The starting design is a 67-residue minibinder that rests three helices and a short strand against the gas vesicle protein GvpU from Bacillaceae.

Target: MDDLLLTLVKAANQNDFSLDITLNVNGALVTGTTVSAQKYLESISRTLEDGNETSQEISQKLSKASQSAKESAQGETRFVHLKDAQVYNGDSQPTPSEEKFYWRGKAEEVDGFFLGKIDARVE

Starting binder: GGKEIKILSEESYKSLKKLAKVQLEEGYISEEEAEKLIKSPDKAQAYFNSMDSEIIEKVLKKLFEKN

Predicted complex (target, then binder):
Amino acid sequence: MDDLLLTLVKAANQNDFSLDITLNVNGALVTGTTVSAQKYLESISRTLEDGNETSQEISQKLSKASQSAKESAQGETRFVHLKDAQVYNGDSQPTPSEEKFYWRGKAEEVDGFFLGKIDARVE
Amino acid sequence: GGKEIKILSEESYKSLKKLAKVQLEEGYISEEEAEKLIKSPDKAQAYFNSMDSEIIEKVLKKLFEKN
Repeated sequence: MDDLLLTLVKAANQNDFSLDITLNVNGALVTGTTVSAQKYLESISRTLEDGNETSQEISQKLSKASQSAKESAQGETRFVHLKDAQVYNGDSQPTPSEEKFYWRGKAEEVDGFFLGKIDARVE
Repeated sequence: GGKEIKILSEESYKSLKKLAKVQLEEGYISEEEAEKLIKSPDKAQAYFNSMDSEIIEKVLKKLFEKN
């Protein structure tokens, strides 16, 4: 596992030190902006808060998990969380081709990375 | 359409400026070098990608220890 990547994960979680980044994961490029686990969970919670009863229950649980992640952020390096993410799997277009999303993945599954986002134009 | 590495988010630019300031404080770069990195986000991002991993890790550790 890349120790520099783990340090960047800690930075996002502990200090809101977000960076544009591109990760190589099993031959795919995952591009986006690092965010804390807290911000990731809060963002997903917000997308669910106006839904049906089940969605609202999940939203509340994610909101609680977000607060717990803030309290424990100094030890959490197992996952990388990205916002505005896109995935490229060998094509010139991302998958999905026109949407950016919140992405979460295991840091140990990242083969390499560089700073910067890949941005494909949408026609 | 094509793919480009060109968009620097506000959050990433803010973080790169913090990195440049710590690098200056720790003596890894001069004041002139720090000013270039702080004023030019593209140069800051490119510099990070070209740095030795050991130096980057030391700078990041200092950033977190000072907070």

The binder's strand runs beside target F114 to D119, and helix 1 follows target F17 to D20. Helix 3 covers target L115, while helix 4 lies along the target helix bearing L4, T7 and A11. None of these binders has been made or assayed; all structures and binding effects are predictions.

The first variant is L60->F, at a helix 4 leucine touching target T7 and F17. It is predicted to be neutral, so the starting design remains the running best. The ring also reaches target L8 and A11, suggesting that extra bulk fits but adds little.

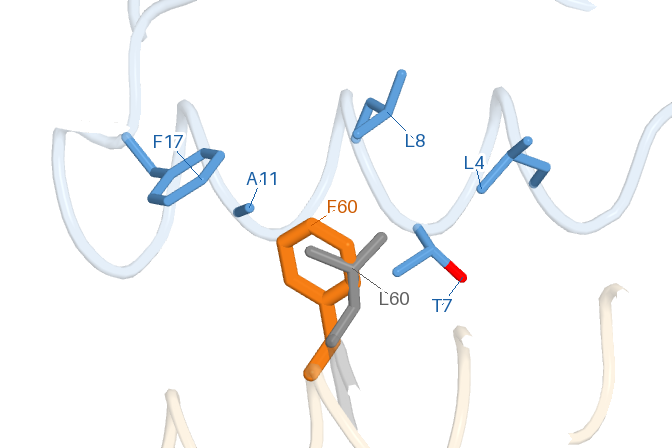
L60->F beside target L4, T7, L8, A11 and F17, with the old side chain gray, the new one orange and target residues blue. Each close-up shows one of several predicted models, with close polar atoms joined by dashes; the text goes by what most predictions agree on, which may be fewer bonds.

L60->N/F64->N replaces that leucine and the phenylalanine resting on target A11 and N15. Predicted affinity falls. The variant cannot be placed reliably, so its contacts are unknown; two amides probably suit this largely nonpolar surface poorly.

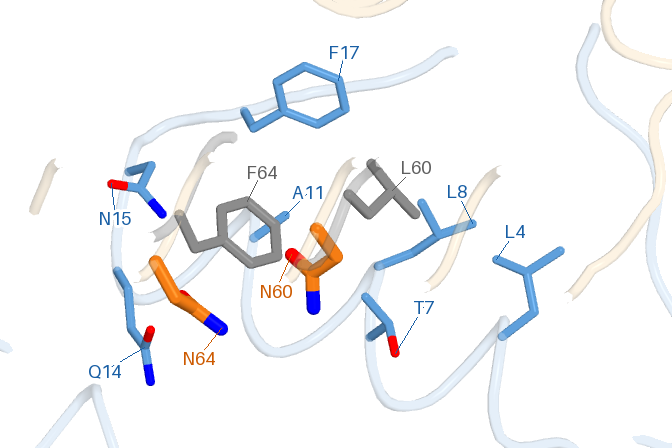
L60->N/F64->N laid onto the earlier pose, near target T7, A11, N15 and F17.

L8->F/F64->A changes a loop leucine that grazes target D20 and removes the ring over target A11 and N15. Predicted affinity holds level. Both new residues make only marginal contact, while binder L63 now meets target N15. The ring at 64 appears dispensable here.

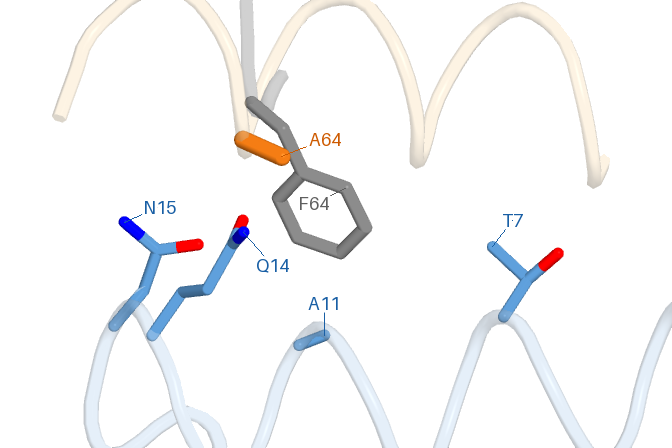
F64->A beside target T7, A11, Q14 and N15.

E4->V/E57->L replaces two glutamates. Binder E4 pairs its backbone with target D119, and E57 hydrogen-bonds to the backbone of target L4 while sitting near the acidic target D3. The calculation favors the pair, which becomes the running best. V4 makes little contact, but L57 lies against target D3, L4 and T7, and binder F48 reaches target L4. Trading charge repulsion for nonpolar contact may help, though neither substitution is tested alone.

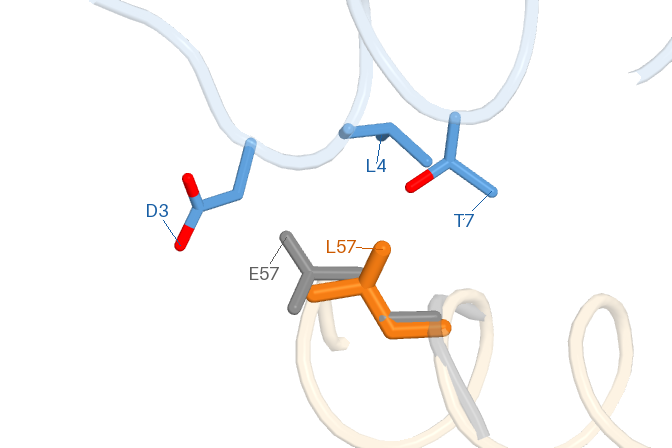
E57->L beside target D3, L4 and T7.

V4->I/I5->V/S15->N alters two strand residues that skim the target between K117 and R121, plus a helix 1 serine that touches target F17 and L19 and bonds to the S18 backbone. No change in affinity is expected, and the variant is set aside. I4 meets target Y88, S92 and I118, and V5 pairs with target D119. Binder N15 keeps the serine's contacts except L19. The added strand contacts bring no evident net gain.

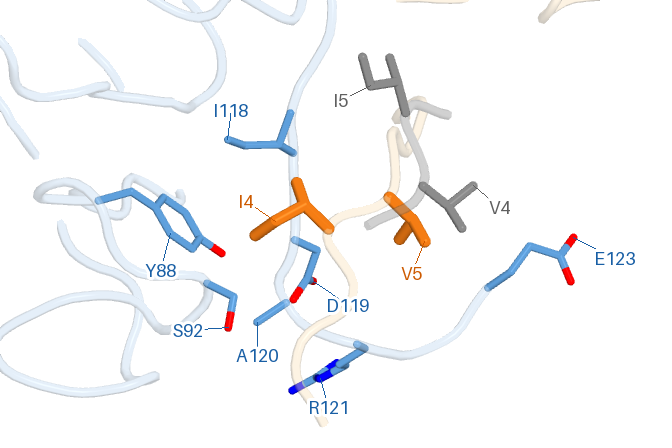
V4->I/I5->V near target Y88, S92, I118, D119 and R121, with the old binder laid onto the new pose.

In G1->D/Q45->M, the original glycine brushes target E123, and the helix 3 glutamine touches target L115 and hydrogen-bonds to the G116 backbone. The pair is predicted to be deleterious. D1 finds no stable partner. M45 touches target L115 and G116 but cannot replace the hydrogen bond, one possible cost.

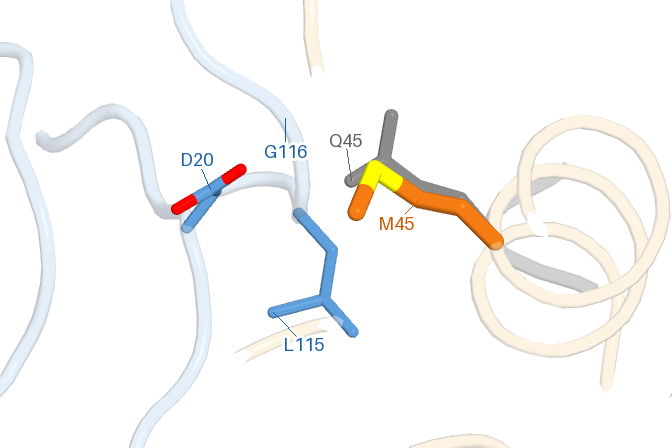
Q45->M beside target D20, L115 and G116.

S9->Y/Q45->M replaces the same glutamine and a loop serine that bonds to target D20 through both backbone and side chain. Predicted affinity is lower. Y9 lies on target G116 instead, M45 touches target L115, and binder N49 loses its bond to the L115 backbone. The lost hydrogen bonds plausibly outweigh new contacts along the strand.

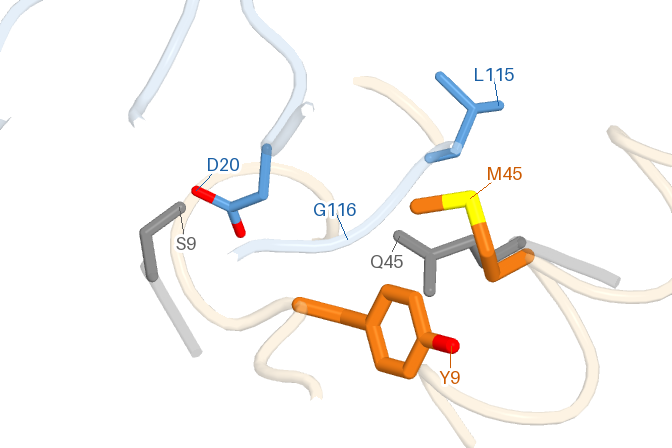
S9->Y/Q45->M near target D20, L115 and G116, with the old binder laid onto the new pose.

L16->V/L60->Y changes one leucine on target L19 and another on target T7, L8 and F17. This is expected to reduce affinity. The shorter V16 scarcely reaches target L19, while Y60 keeps the leucine's partners. Looser packing at 16 or a hydroxyl in nonpolar surroundings could be responsible.

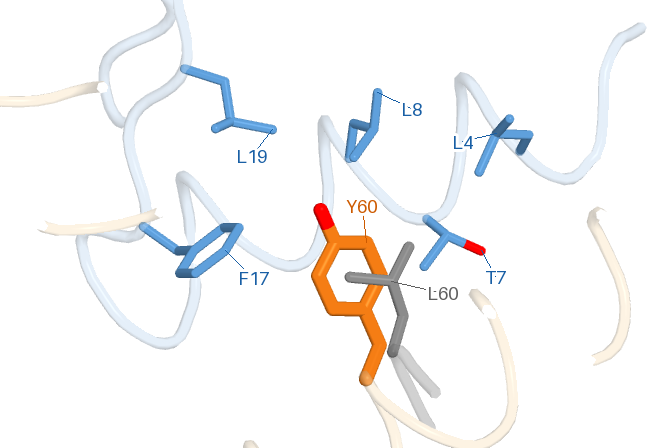
L60->Y beside target T7, L8, F17 and L19.

L8->M/L57->E replaces the loop leucine near target D20 and the leucine on target D3, L4 and T7. The calculation shows no preference, so the running best stands. M8 stays peripheral, and E57 again bonds to the backbone of target L4. This weakens the idea that L57 alone explains the earlier gain.

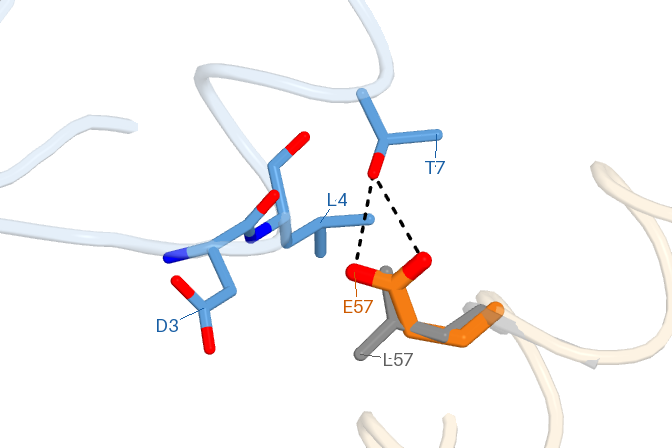
L57->E beside target D3, L4 and T7.

V4->F/N49->R/L57->E combines that reversion with changes to the valine skimming target I118 and the asparagine bonded to the target L115 backbone. Predicted affinity is about the same, and nothing is kept. F4 rests on target Y88 and I118, R49 makes only slight contact, and E57 touches target T7. Gains along the strand may offset losses around target L115.

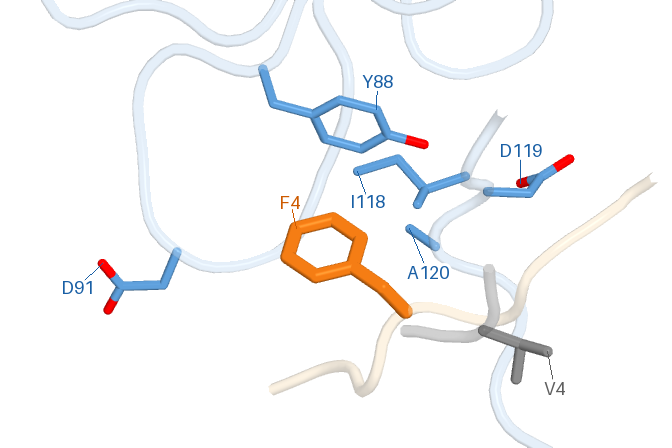
V4->F near target Y88, I118 and D119, with the old binder laid onto the new pose.

G2->Q/Q45->M/L60->Y alters a glycine grazing target R121, the glutamine bonded to target G116 and the leucine on target T7, L8 and F17. The set is disfavored by the calculation. Q2 bonds to target Q93, M45 again lacks the glutamine's bond, and Y60 trades target L8 for A11. Binder F48 also leaves target L4 and L8. M45 and Y60 are both plausible causes, but neither is isolated.

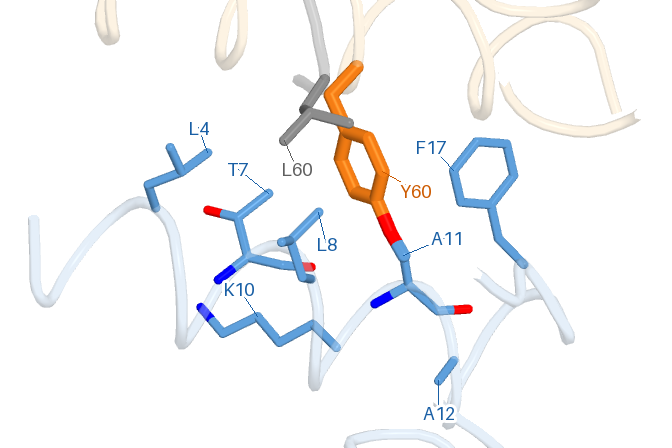
L60->Y beside target T7, L8, A11 and F17.

G2->H/L8->E changes two loop residues in glancing contact with target R121 and D20, respectively. It is predicted to be neutral and is not retained. H2 pairs with the target R121 backbone, while E8 bonds through its backbone to target D20 and forms a salt bridge with K117. Such polar contacts may only repay the cost of displacing water.

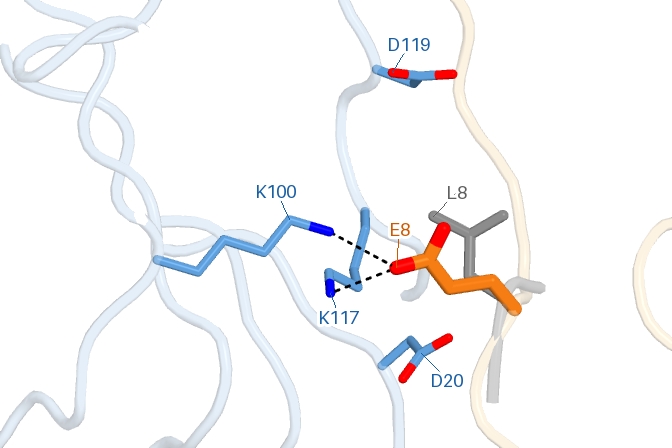
L8->E beside target D20, K100, K117 and D119.

I56->F enlarges a helix 4 residue that touches target L4. Predicted affinity rises, and F56 joins the running best. The ring spans target L4 and L115, while binder F48 gives up both, along with target L8. This lone substitution probably helps by bridging two hydrophobic parts of the target more effectively.

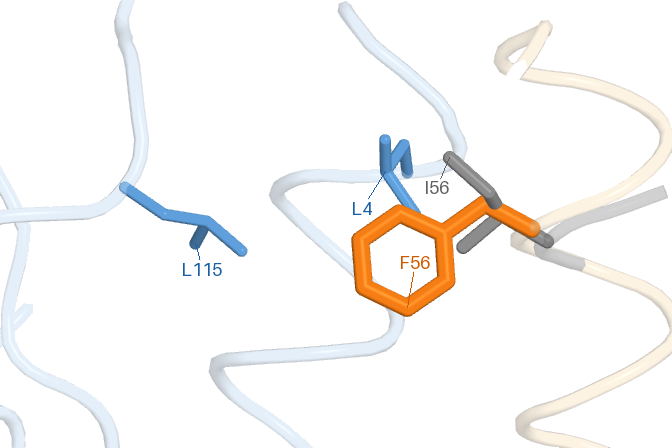
I56->F beside target L4 and L115.

S15->N/Q45->M revisits the serine on target F17, S18 and L19 and the glutamine, which now touches target L115 without bonding to G116. The pair is expected to enhance affinity and is carried forward. Binder N15 retains target F17 and the S18 backbone bond, M45 makes light contact, and binder G2 and V4 reach target S92. Methionine may cost less with no hydrogen bond to lose, but the contacts do not clearly explain the gain.

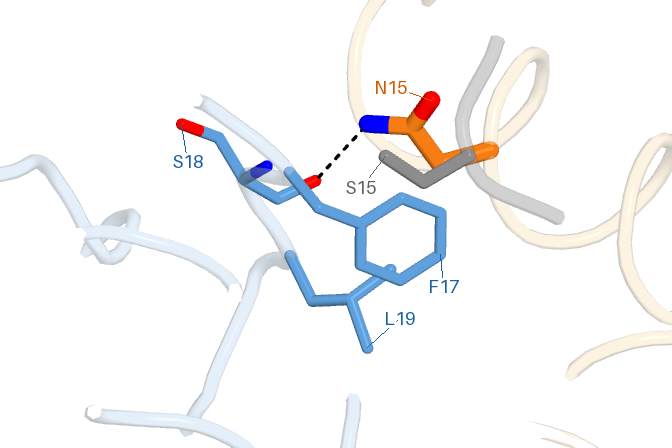
S15->N beside target F17, S18 and L19.

I5->M/L8->N/N49->W replaces an isoleucine on target D119 and R121, a leucine now against target D20, and the asparagine bonded to target L115. Predicted affinity falls sharply. M5 keeps the backbone pairing with target D119, and N8 hardly reaches target D20. W49 covers target F113 to L115 and bonds to the F113 backbone, while binder F56 loses target L115 and binder L57 loses target D3 and L4. The tryptophan may crowd helix 4 aside, although its role is not isolated.

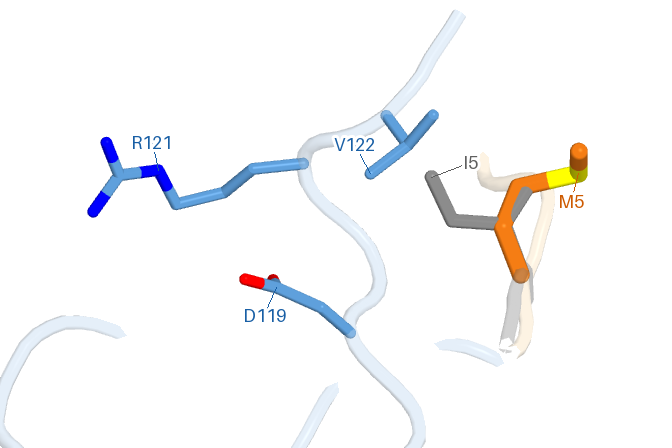
I5->M beside target D119, R121 and V122.

G2->N/L8->E/L63->Y changes a glycine whose backbone bonds to target S92, the leucine on target D20 and a helix 4 leucine on target F17. The combination is predicted to be beneficial and becomes the running best. N2 makes little contact, Y63 stays on target F17, and binder K3 settles against target Y88, D91 and S92. E8 bonds to target D20 and forms salt bridges with both K100 and K117, despite the nearby acidic D119. Reaching a second lysine may help, but E8 also appeared in a neutral variant, so the credit is uncertain.

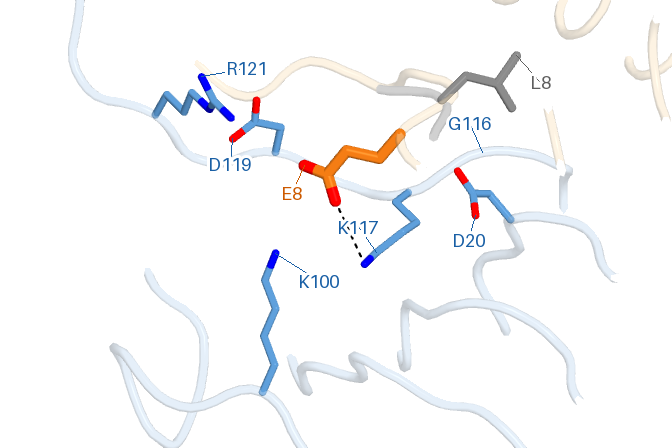
L8->E beside target D20, K100, K117 and D119.

The best design overall carries G2->N/E4->V/L8->E/S15->N/Q45->M/I56->F/E57->L/L63->Y. Its predicted affinity is far higher than that of the starting design, and its interface is modelled with confidence.

Final binder: GNKVIKIESEESYKNLKKLAKVQLEEGYISEEEAEKLIKSPDKAMAYFNSMDSEIFLKVLKKYFEKN

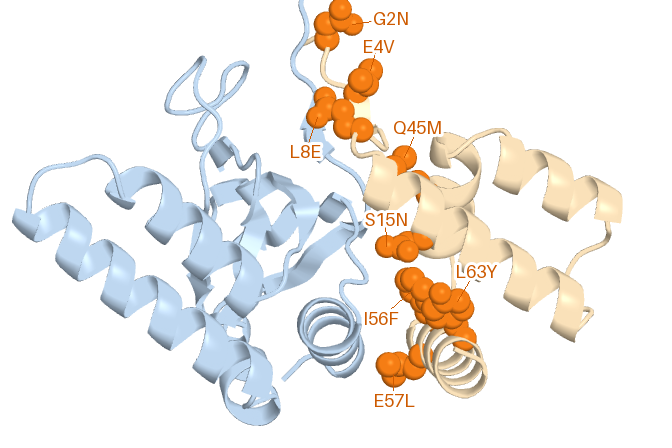
The final complex, with the target pale blue, the binder pale orange and side chains that differ from the start as orange spheres.

Against this target, the predictions favor a hydrophobic face on binder helix 4. Phenylalanine at 56, spanning target L4 and L115, has the clearest support. Position 60 accepts leucine or phenylalanine, while 57 and 64 appear more forgiving. Binder L16 covers target L19, and binder L19 and Y63 cover target F17.

Around that face, the favored designs keep a small hydrogen-bonding residue at 9 for target D20, asparagine at 49 for the target L115 backbone, and a strand alongside target K117 to D119. Glutamate at 8 complements the target's nearby lysines, and methionine at 45 depends on context. The calculations suggest avoiding paired asparagines at 60 and 64, tyrosine at 9 or 60, a shorter side chain at 16, and especially tryptophan at 49, though each warning comes from substitutions made in combination.